# Minibinder variants against a winged helix-turn-helix domain

The target is a winged helix-turn-helix domain-containing protein from Gammaproteobacteria, and the sequence used here may be just one domain of it.

Target sequence: AGRSRAVPAHQLRGRRRLTRKEYAVLAALARHLGRVVTQQQLLKDIWGPTHVEDTHYLRVVVGHLRQKLGDDPASPRFLVTEAGVGYRLRDS

Starting minibinder, 91 residues: MKKKYASYVARMMLLMRDEFPSEEKLEKLIELFANIDKKSKLYRELLHSLVDFFSELLKISDNVKDPKERNELHLKKINEFIKFVEEKAAQ

A model of the two together, with the target as the first chain:
């Protein structure tokens, strides 16, 4: 009765949980806030040394991370692509 | 909406809400970081600590099956981290 009108907040946002790969990318960028982390470094550290050329794995993860952060890839506020190089998390 | 939710740190915390048994504690952490000068060395040091803190919460989520025990461990880590941030911000 007292809660029949409310949808629990987690149901409204429950599909936006970070996967472990998404968290690992975000954490790596946050540890180097404002600096570019190369795509090879991210792939090596998170997917392993045999995957350093599998840049599409990283692009998918970054795309999902942008969606979850509410970032627009055309006008990014938080996650910046450095084309051909890697990614950085903006410090401001 | 509210400016305190505009930062990437606030957004990171909201993405971790499933690891927070209490919305009040989540809101407290968001507010604490919103009040720290983002250009300061303190902010960068606390960001490193925040990432370690999130990793600890996720390890608890992955390794502790009992929901009551999991919530208790999450709250303990959260309270410890809030105190840590408050003490650093007061210096």
């Amino acid at each position: 009765a007292g809660r029949s009108r409310a949808v629990p907040a987690h149901q409204l946002r429950g599909r936006r949980r970070l996967t472990r790969k998404e968290y690992a990318v975000l954490a790596a960028l946050a540890r180097h806030l404002g600096r570019v982390v190369t795509q090879q470094q991210l792939l090596k550290d998170i997917w392993g040394p045999t995957h350093v050329e599998d840049t599409h794995y990283l692009r998918v993860v970054v795309g999902h991370l942008r969606q979850k952060l509410g970032d627009d890839p055309a006008s990014p506020r938080f996650l910046v692509t450095e084309a051909g190089v890697g990614y950085r998390l903006r410090d401001s | 909406m509210k400016k305190k939710y505009a930062s990437y740190v606030a957004r990171m915390m909201l993405l971790m809400r499933d690891e927070f048994p209490s919305e009040e504690k989540l809101e407290k952490l968001i507010e604490l970081f919103a009040n720290i000068d983002k250009k300061s060395k303190l902010y960068r040091e606390l960001l490193h600590s925040l990432v370690d803190f999130f990793s600890e919460l996720l390890k608890i989520s992955d390794n502790v099956k009992d929901p009551k025990e999991r919530n208790e461990l999450h709250l303990k880590k959260i309270n410890e981290f809030i105190k840590f941030v408050e003490e650093k911000a007061a210096q």

The target's site combines nonpolar and aromatic residues, including Tyr23, Leu26, Ala27, Ala30, Leu33, Phe78 and Leu89, with the charged Arg17, Arg20, Arg31, Arg77 and Asp91. The binder meets it with helices 1 and 3.

All structures and binding outcomes here are computed predictions, and none is an experimental measurement. Each variant is made from and compared with the working design, meaning the best so far.

## 1. E19D+Y43I

Predicted affinity falls sharply with E19D+Y43I. Binder Glu19, in helix 1, forms a salt bridge with target Arg17, while binder Tyr43, in helix 3, only grazes target Leu33. The shorter aspartate may reach the arginine less well, but the variant cannot be placed reliably and neither edit is isolated. Both are dropped.

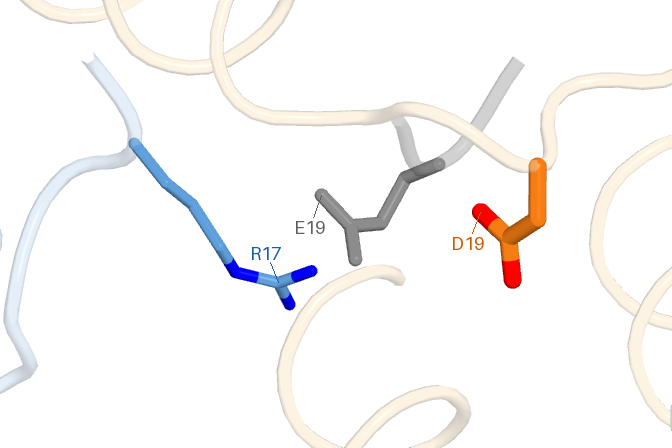
E19D near target Arg17, overlaid on the earlier pose, with the old side chain gray, the new one orange and the target blue. These views use one predicted model apiece and draw its polar contacts as dashes; the text counts only contacts that most of the models share.

## 2. V51F

V51F makes the modelled interaction weaker. Binder Val51, in helix 3, rests against target Ala27 and Arg31, and its backbone hydrogen-bonds to target Tyr23. The variant's binding geometry is uncertain, but a phenyl ring is probably too bulky this close to the target helix. Valine stays.

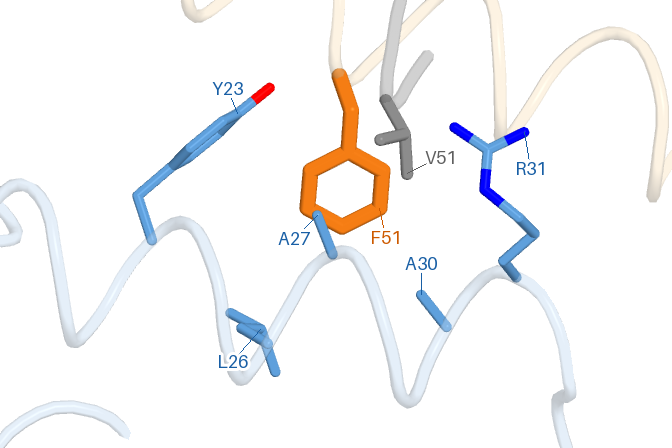
V51F with target Tyr23, Leu26, Ala27, Ala30 and Arg31.

## 3. L58Q

With L58Q the design is less likely to bind, by the model. Binder Leu58, further along helix 3, lies against target Arg20 and Tyr23. No dependable complex emerges for glutamine, whose polar amide may be a poorer partner for the tyrosine ring and the arginine's hydrocarbon stem. Leucine is retained.

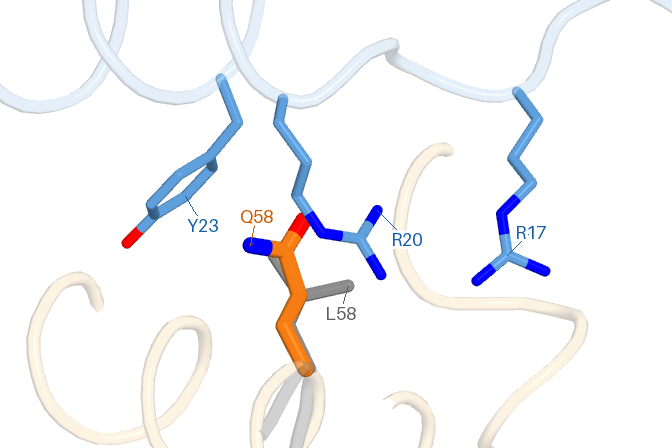
L58Q overlaid on the earlier pose, with target Arg17, Arg20 and Tyr23.

## 4. L14M

L14M is predicted to be harmless. Neither leucine nor methionine keeps a persistent contact with the target from this helix 1 position, which fits a neutral exchange of similar nonpolar side chains. The working design keeps leucine.

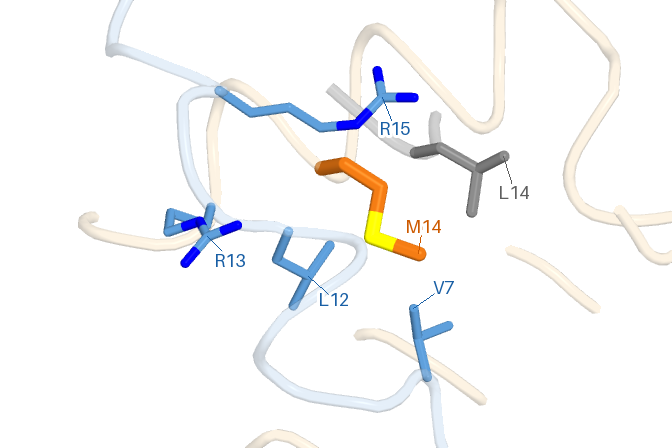
L14M with target Val7, Leu12, Arg13 and Arg15.

## 5. A6Q

A6Q leaves predicted affinity about level. Binder Ala6, in the loop before helix 1, brushes target Arg77 and Phe78, and glutamine brushes only Phe78. The longer, neutral side chain seems to find nothing useful, and the edit is not kept.

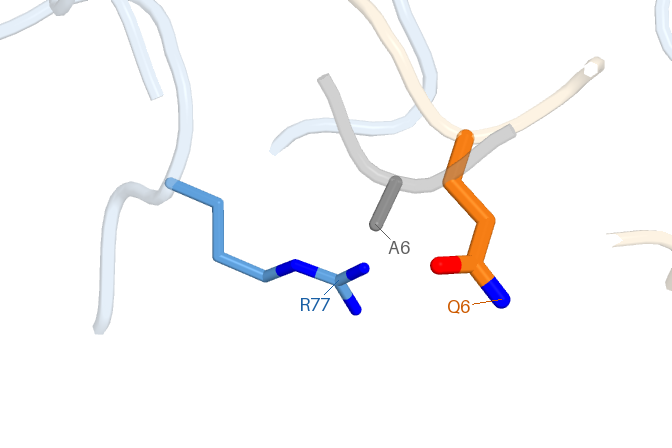
A6Q beside target Arg77.

## 6. R17M

R17M is predicted to be harmful. The binder's own Arg17, in helix 1, has no lasting contact with the target, and the methionine variant has no trustworthy placement. The contacts do not explain this result. Arginine stays.

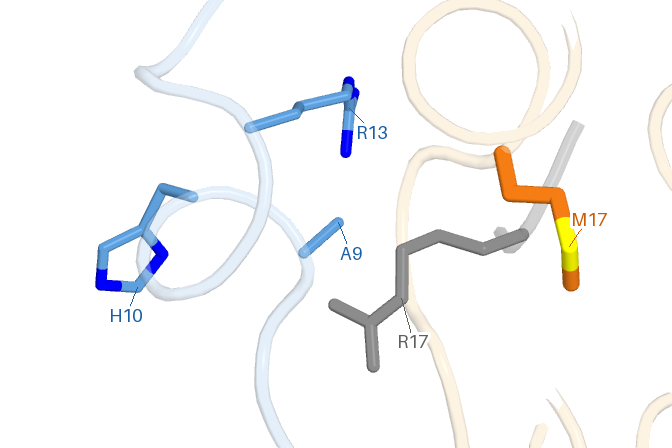
Binder edit R17M with target Ala9, His10 and Arg13.

## 7. A6E+S55M

The modelled interaction gets weaker with A6E+S55M. Binder Ala6 lightly touches target Arg77 and Phe78, while binder Ser55, in helix 3, hydrogen-bonds to target Tyr23. Methionine lacks the hydroxyl and could crowd that ring, though the new contacts are unresolved and the glutamate's share is unknown. Neither edit goes forward.

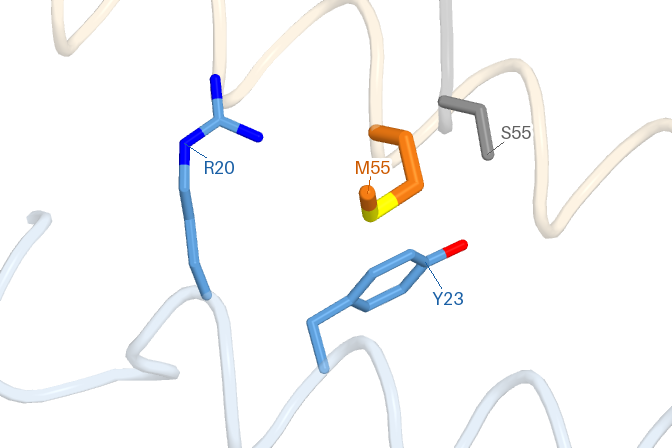
S55M with target Arg20 and Tyr23.

## 8. Y43V+L58N

Y43V+L58N is far less likely to bind, by the model, and is set aside. It replaces binder Tyr43, at the edge of target Leu33, and binder Leu58, against target Arg20 and Tyr23, leaving no clear docking arrangement. As with L58Q, a polar amide may suit position 58 poorly, but Y43V could also contribute.

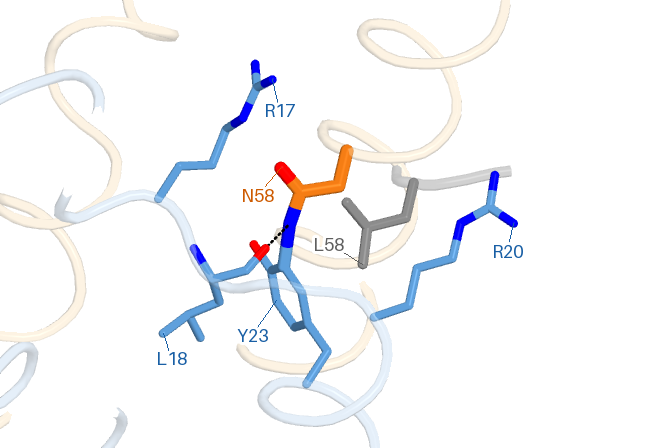
L58N with target Arg17, Leu18, Arg20 and Tyr23.

## 9. D18L

Predicted affinity falls with D18L. Binder Asp18, in helix 1, forms a salt bridge with target Arg17, which uncharged leucine cannot do. Losing that pairing is a plausible cause, although the variant's own contacts cannot be read with confidence. Aspartate is retained.

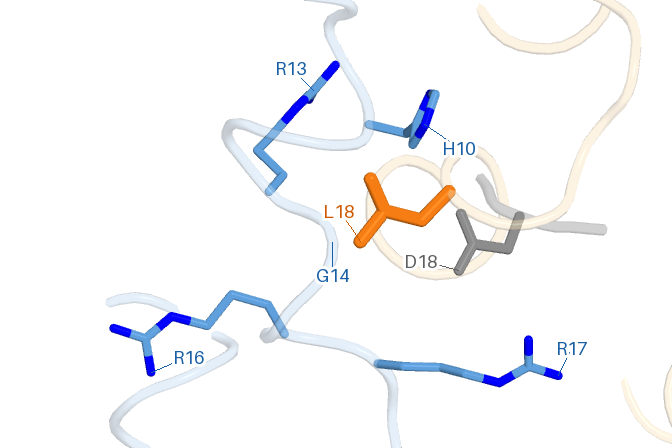
D18L overlaid on the earlier pose, with target His10, Arg13, Gly14, Arg16 and Arg17.

## 10. R11W+D62P

R11W+D62P weakens the modelled interaction and is not adopted. Binder Arg11, in helix 1, hydrogen-bonds to the backbone of target Leu69 and lies along target Phe78, near the like charge of target Arg77. Binder Asp62 forms a salt bridge with target Arg20. The edits may cost both polar links, and proline could distort helix 3, but their effects are inseparable here and the complex is poorly defined.

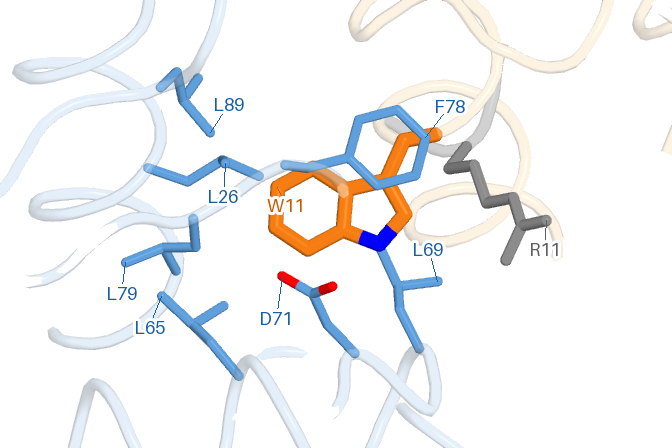
R11W among target residues including Leu26, Leu69, Phe78 and Leu89.

## 11. Y8A

Predicted affinity rises sharply with Y8A, which becomes the working design. Binder Tyr8, in helix 1, sits against target Leu33, Phe78 and Leu89. Alanine still reaches Phe78 and Leu89, and its backbone now hydrogen-bonds to target Asp91.

The binder also shifts. Its Met12 meets target Ala30, its Tyr43 hydrogen-bonds to target Asp91, and its Ser55 backbone bonds to target Tyr23. In exchange, binder Leu15 leaves target Arg16, and binder Arg44 loses its hydrogen bond to the target Leu33 backbone. The likely reading is that the large ring keeps the binder from settling into a better position.

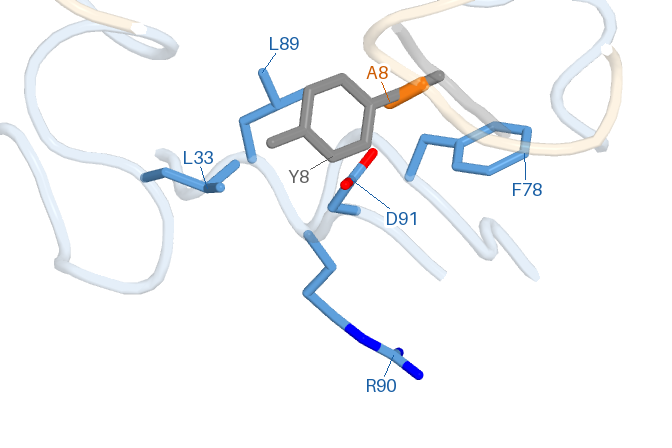
Y8A with target Leu33, Phe78, Leu89, Arg90 and Asp91.

## 12. A8D

A8D is predicted to be very harmful. Binder Ala8 nestles against target Phe78 and Leu89, with its backbone bonded to target Asp91. The variant finds no convincing fit, plausibly because it puts a carboxylate against nonpolar side chains and near another negative charge. Alanine stays.

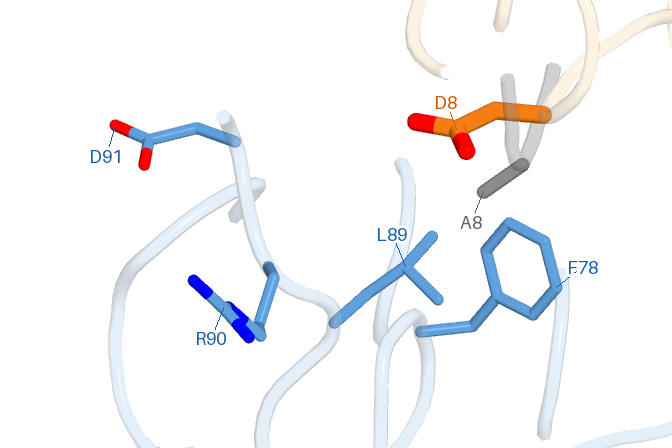
A8D with target Phe78, Leu89, Arg90 and Asp91.

## 13. R11D+D18E

The modelled interaction gets much weaker with R11D+D18E, and the pair is dropped. At binder position 11, aspartate still touches target Phe78 but loses arginine's packing and hydrogen bond with target Leu69. Binder Asp18 by now only skims target Arg17, and glutamate likewise skims target Arg15, Arg16 and Arg17.

The binder moves, parting its Ala8 from target Phe78 and breaking the hydrogen bonds from its Ala8 and Tyr43 to target Asp91. The contacts point toward R11D as the cause without isolating it.

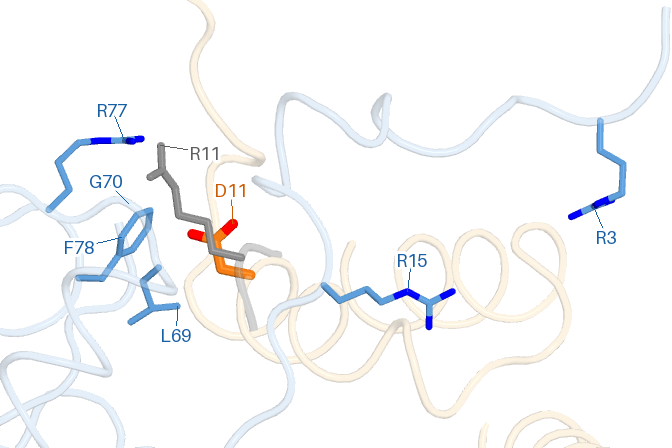
R11D with target Arg3, Arg15, Leu69, Gly70, Arg77 and Phe78.

## 14. V51E

V51E makes the design far less likely to bind, by the model. Binder Val51 fits against target Ala27 and Arg31, whereas the glutamate variant cannot be positioned with any certainty. Burying a charge here probably costs more than the nearby arginine could repay. Valine is kept.

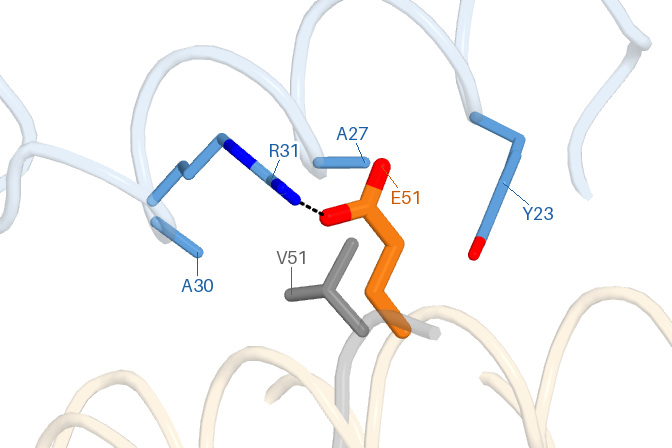
V51E with target Tyr23, Ala27, Ala30 and Arg31.

## 15. Y43N+V51D

Predicted affinity falls steeply with Y43N+V51D, so neither edit is kept. The variant replaces binder Tyr43, now hydrogen-bonded to target Asp91, and puts an acid where binder Val51 meets target Ala27 and Arg31. Its contacts are unresolved. The result agrees with V51E, though losing the tyrosine may matter too.

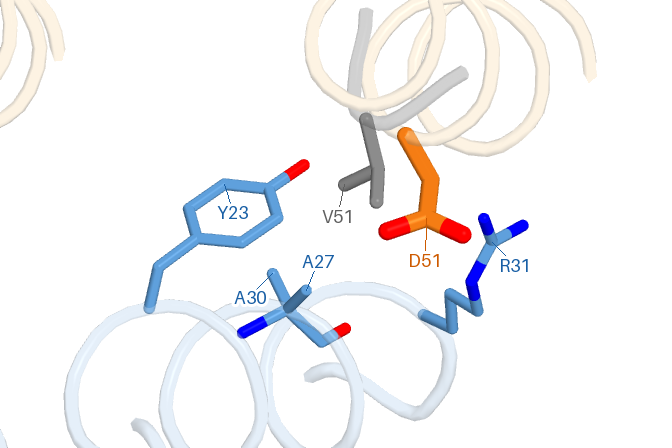
V51D overlaid on the earlier pose, with target Tyr23, Ala27, Ala30 and Arg31.

## 16. A6D

A6D is predicted to be helpful and joins Y8A in the working design. Where binder Ala6 only brushes target Arg77 and Phe78, aspartate forms a salt bridge with Arg77. Binder Ser7 now meets target Asp91, and binder Ala8 gains a backbone-to-backbone hydrogen bond with it, while binder Leu58 loses touch with target Arg20.

Charge pairing probably explains the gain, since neutral glutamine makes little difference. The other acid, A6E, appears only alongside S55M and before Y8A, so it is not a clean comparison.

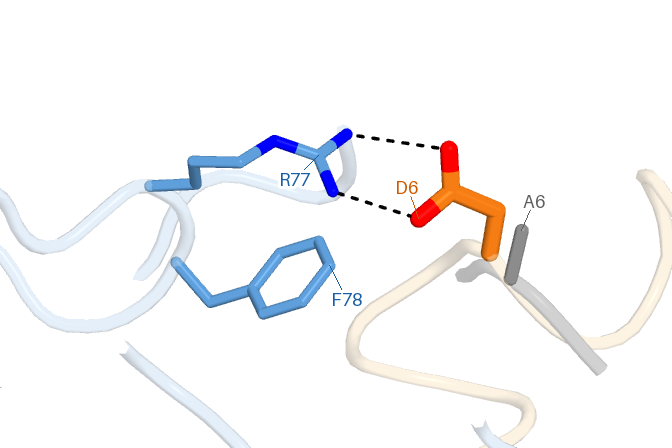
A6D with target Arg77 and Phe78.

## 17. Y5F+H48R

The modelled interaction is about as strong with Y5F+H48R, which is not carried forward. Binder Tyr5, in the opening loop, rests on target Ala9, whereas phenylalanine holds no regular contact. Binder His48, in helix 3, lies against target Arg31 and hydrogen-bonds to its backbone, whereas arginine hardly reaches it. These contacts appear dispensable, unless the edits offset each other.

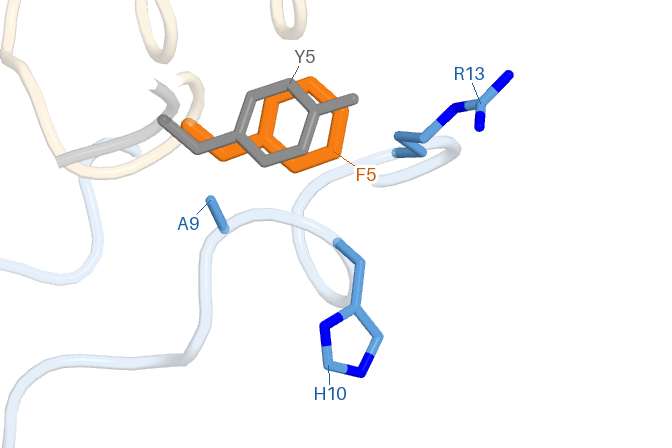
Y5F with target Ala9, His10 and Arg13.

## 18. E27D

E27D is predicted to be harmless. Binder position 27 lies in helix 2, and neither acid engages the target consistently, so shortening the side chain seems to matter little. Glutamate stays.

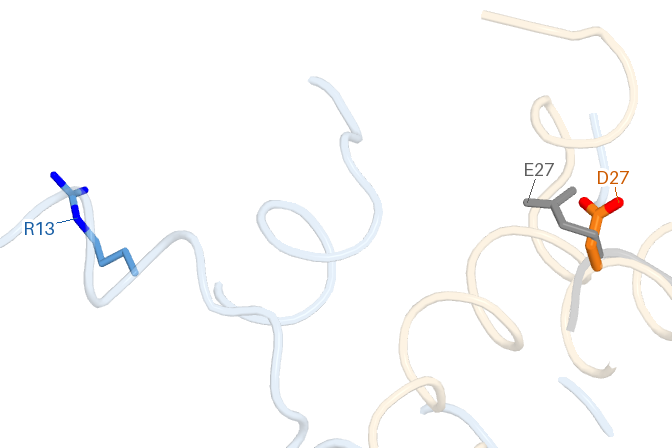
E27D with target Arg13.

## 19. M12F+D18E

Predicted affinity rises with M12F+D18E, and both helix 1 edits are kept. Binder Met12 touches target Leu26 and Ala30, and phenylalanine extends this to target Leu18, Tyr23 and Ala27. Binder Glu18 lies against target Arg17, which aspartate only skims. Binder Leu15 regains target Arg16 and loses target Leu69. Fuller filling of a nonpolar hollow by the ring is a plausible reason, but neither edit is tested alone.

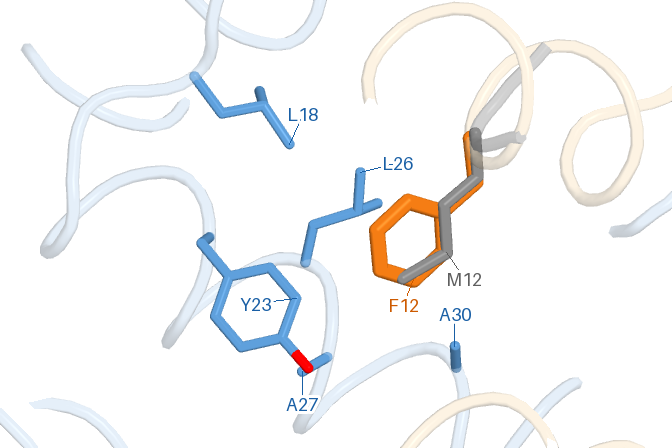
M12F with target Leu18, Tyr23, Leu26, Ala27 and Ala30.

## The final design

The best design overall is variant 19, carrying A6D+Y8A+M12F+D18E. By the model it is far more likely to bind than the start, and its interface is predicted with confidence.

Final sequence: MKKKYDSAVARFMLLMREEFPSEEKLEKLIELFANIDKKSKLYRELLHSLVDFFSELLKISDNVKDPKERNELHLKKINEFIKFVEEKAAQ

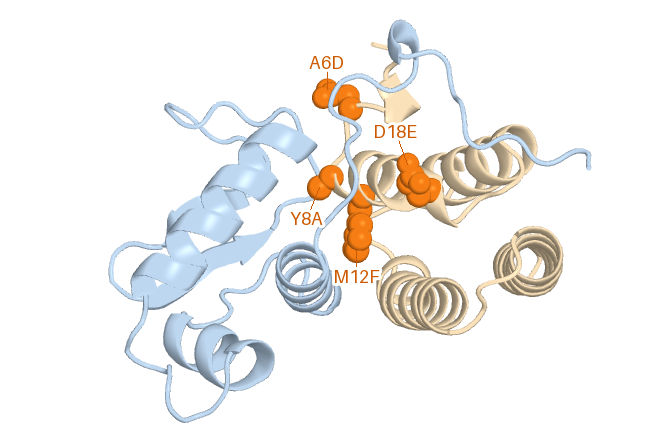
The whole final complex, with the target pale blue, the binder pale orange and the side chains that differ from the start as orange spheres.

## What this target wants from a binder

Around helix 1, the predictions most clearly favor a small nonpolar side chain at binder position 8, against target Phe78 and Leu89, where tyrosine and aspartate both fare far worse than alanine. They also favor aspartate at position 6, paired with target Arg77. Phenylalanine at 12, beside target Leu26, and glutamate at 18, beside target Arg17, are favored as a pair. Arginine at 11, bonded to the target Leu69 backbone, seems worth keeping, though it is only replaced in combined edits.

On helix 3, the predictions favor a compact nonpolar valine at 51, against target Ala27, and leucine at 58, against target Tyr23. With less certainty, they support keeping binder Tyr43, Ser55 and Asp62 as polar partners for target Asp91, Tyr23 and Arg20, respectively.

The changes to avoid, by the model, are an aromatic ring or an acid at binder positions 8 and 51, a polar amide at 58, leucine in place of the acid at 18 and, for reasons the contacts do not show, methionine at 17. Overall, the predictions favor nonpolar side chains sized to the space available, with acids placed where they can reach the target's arginines without being buried.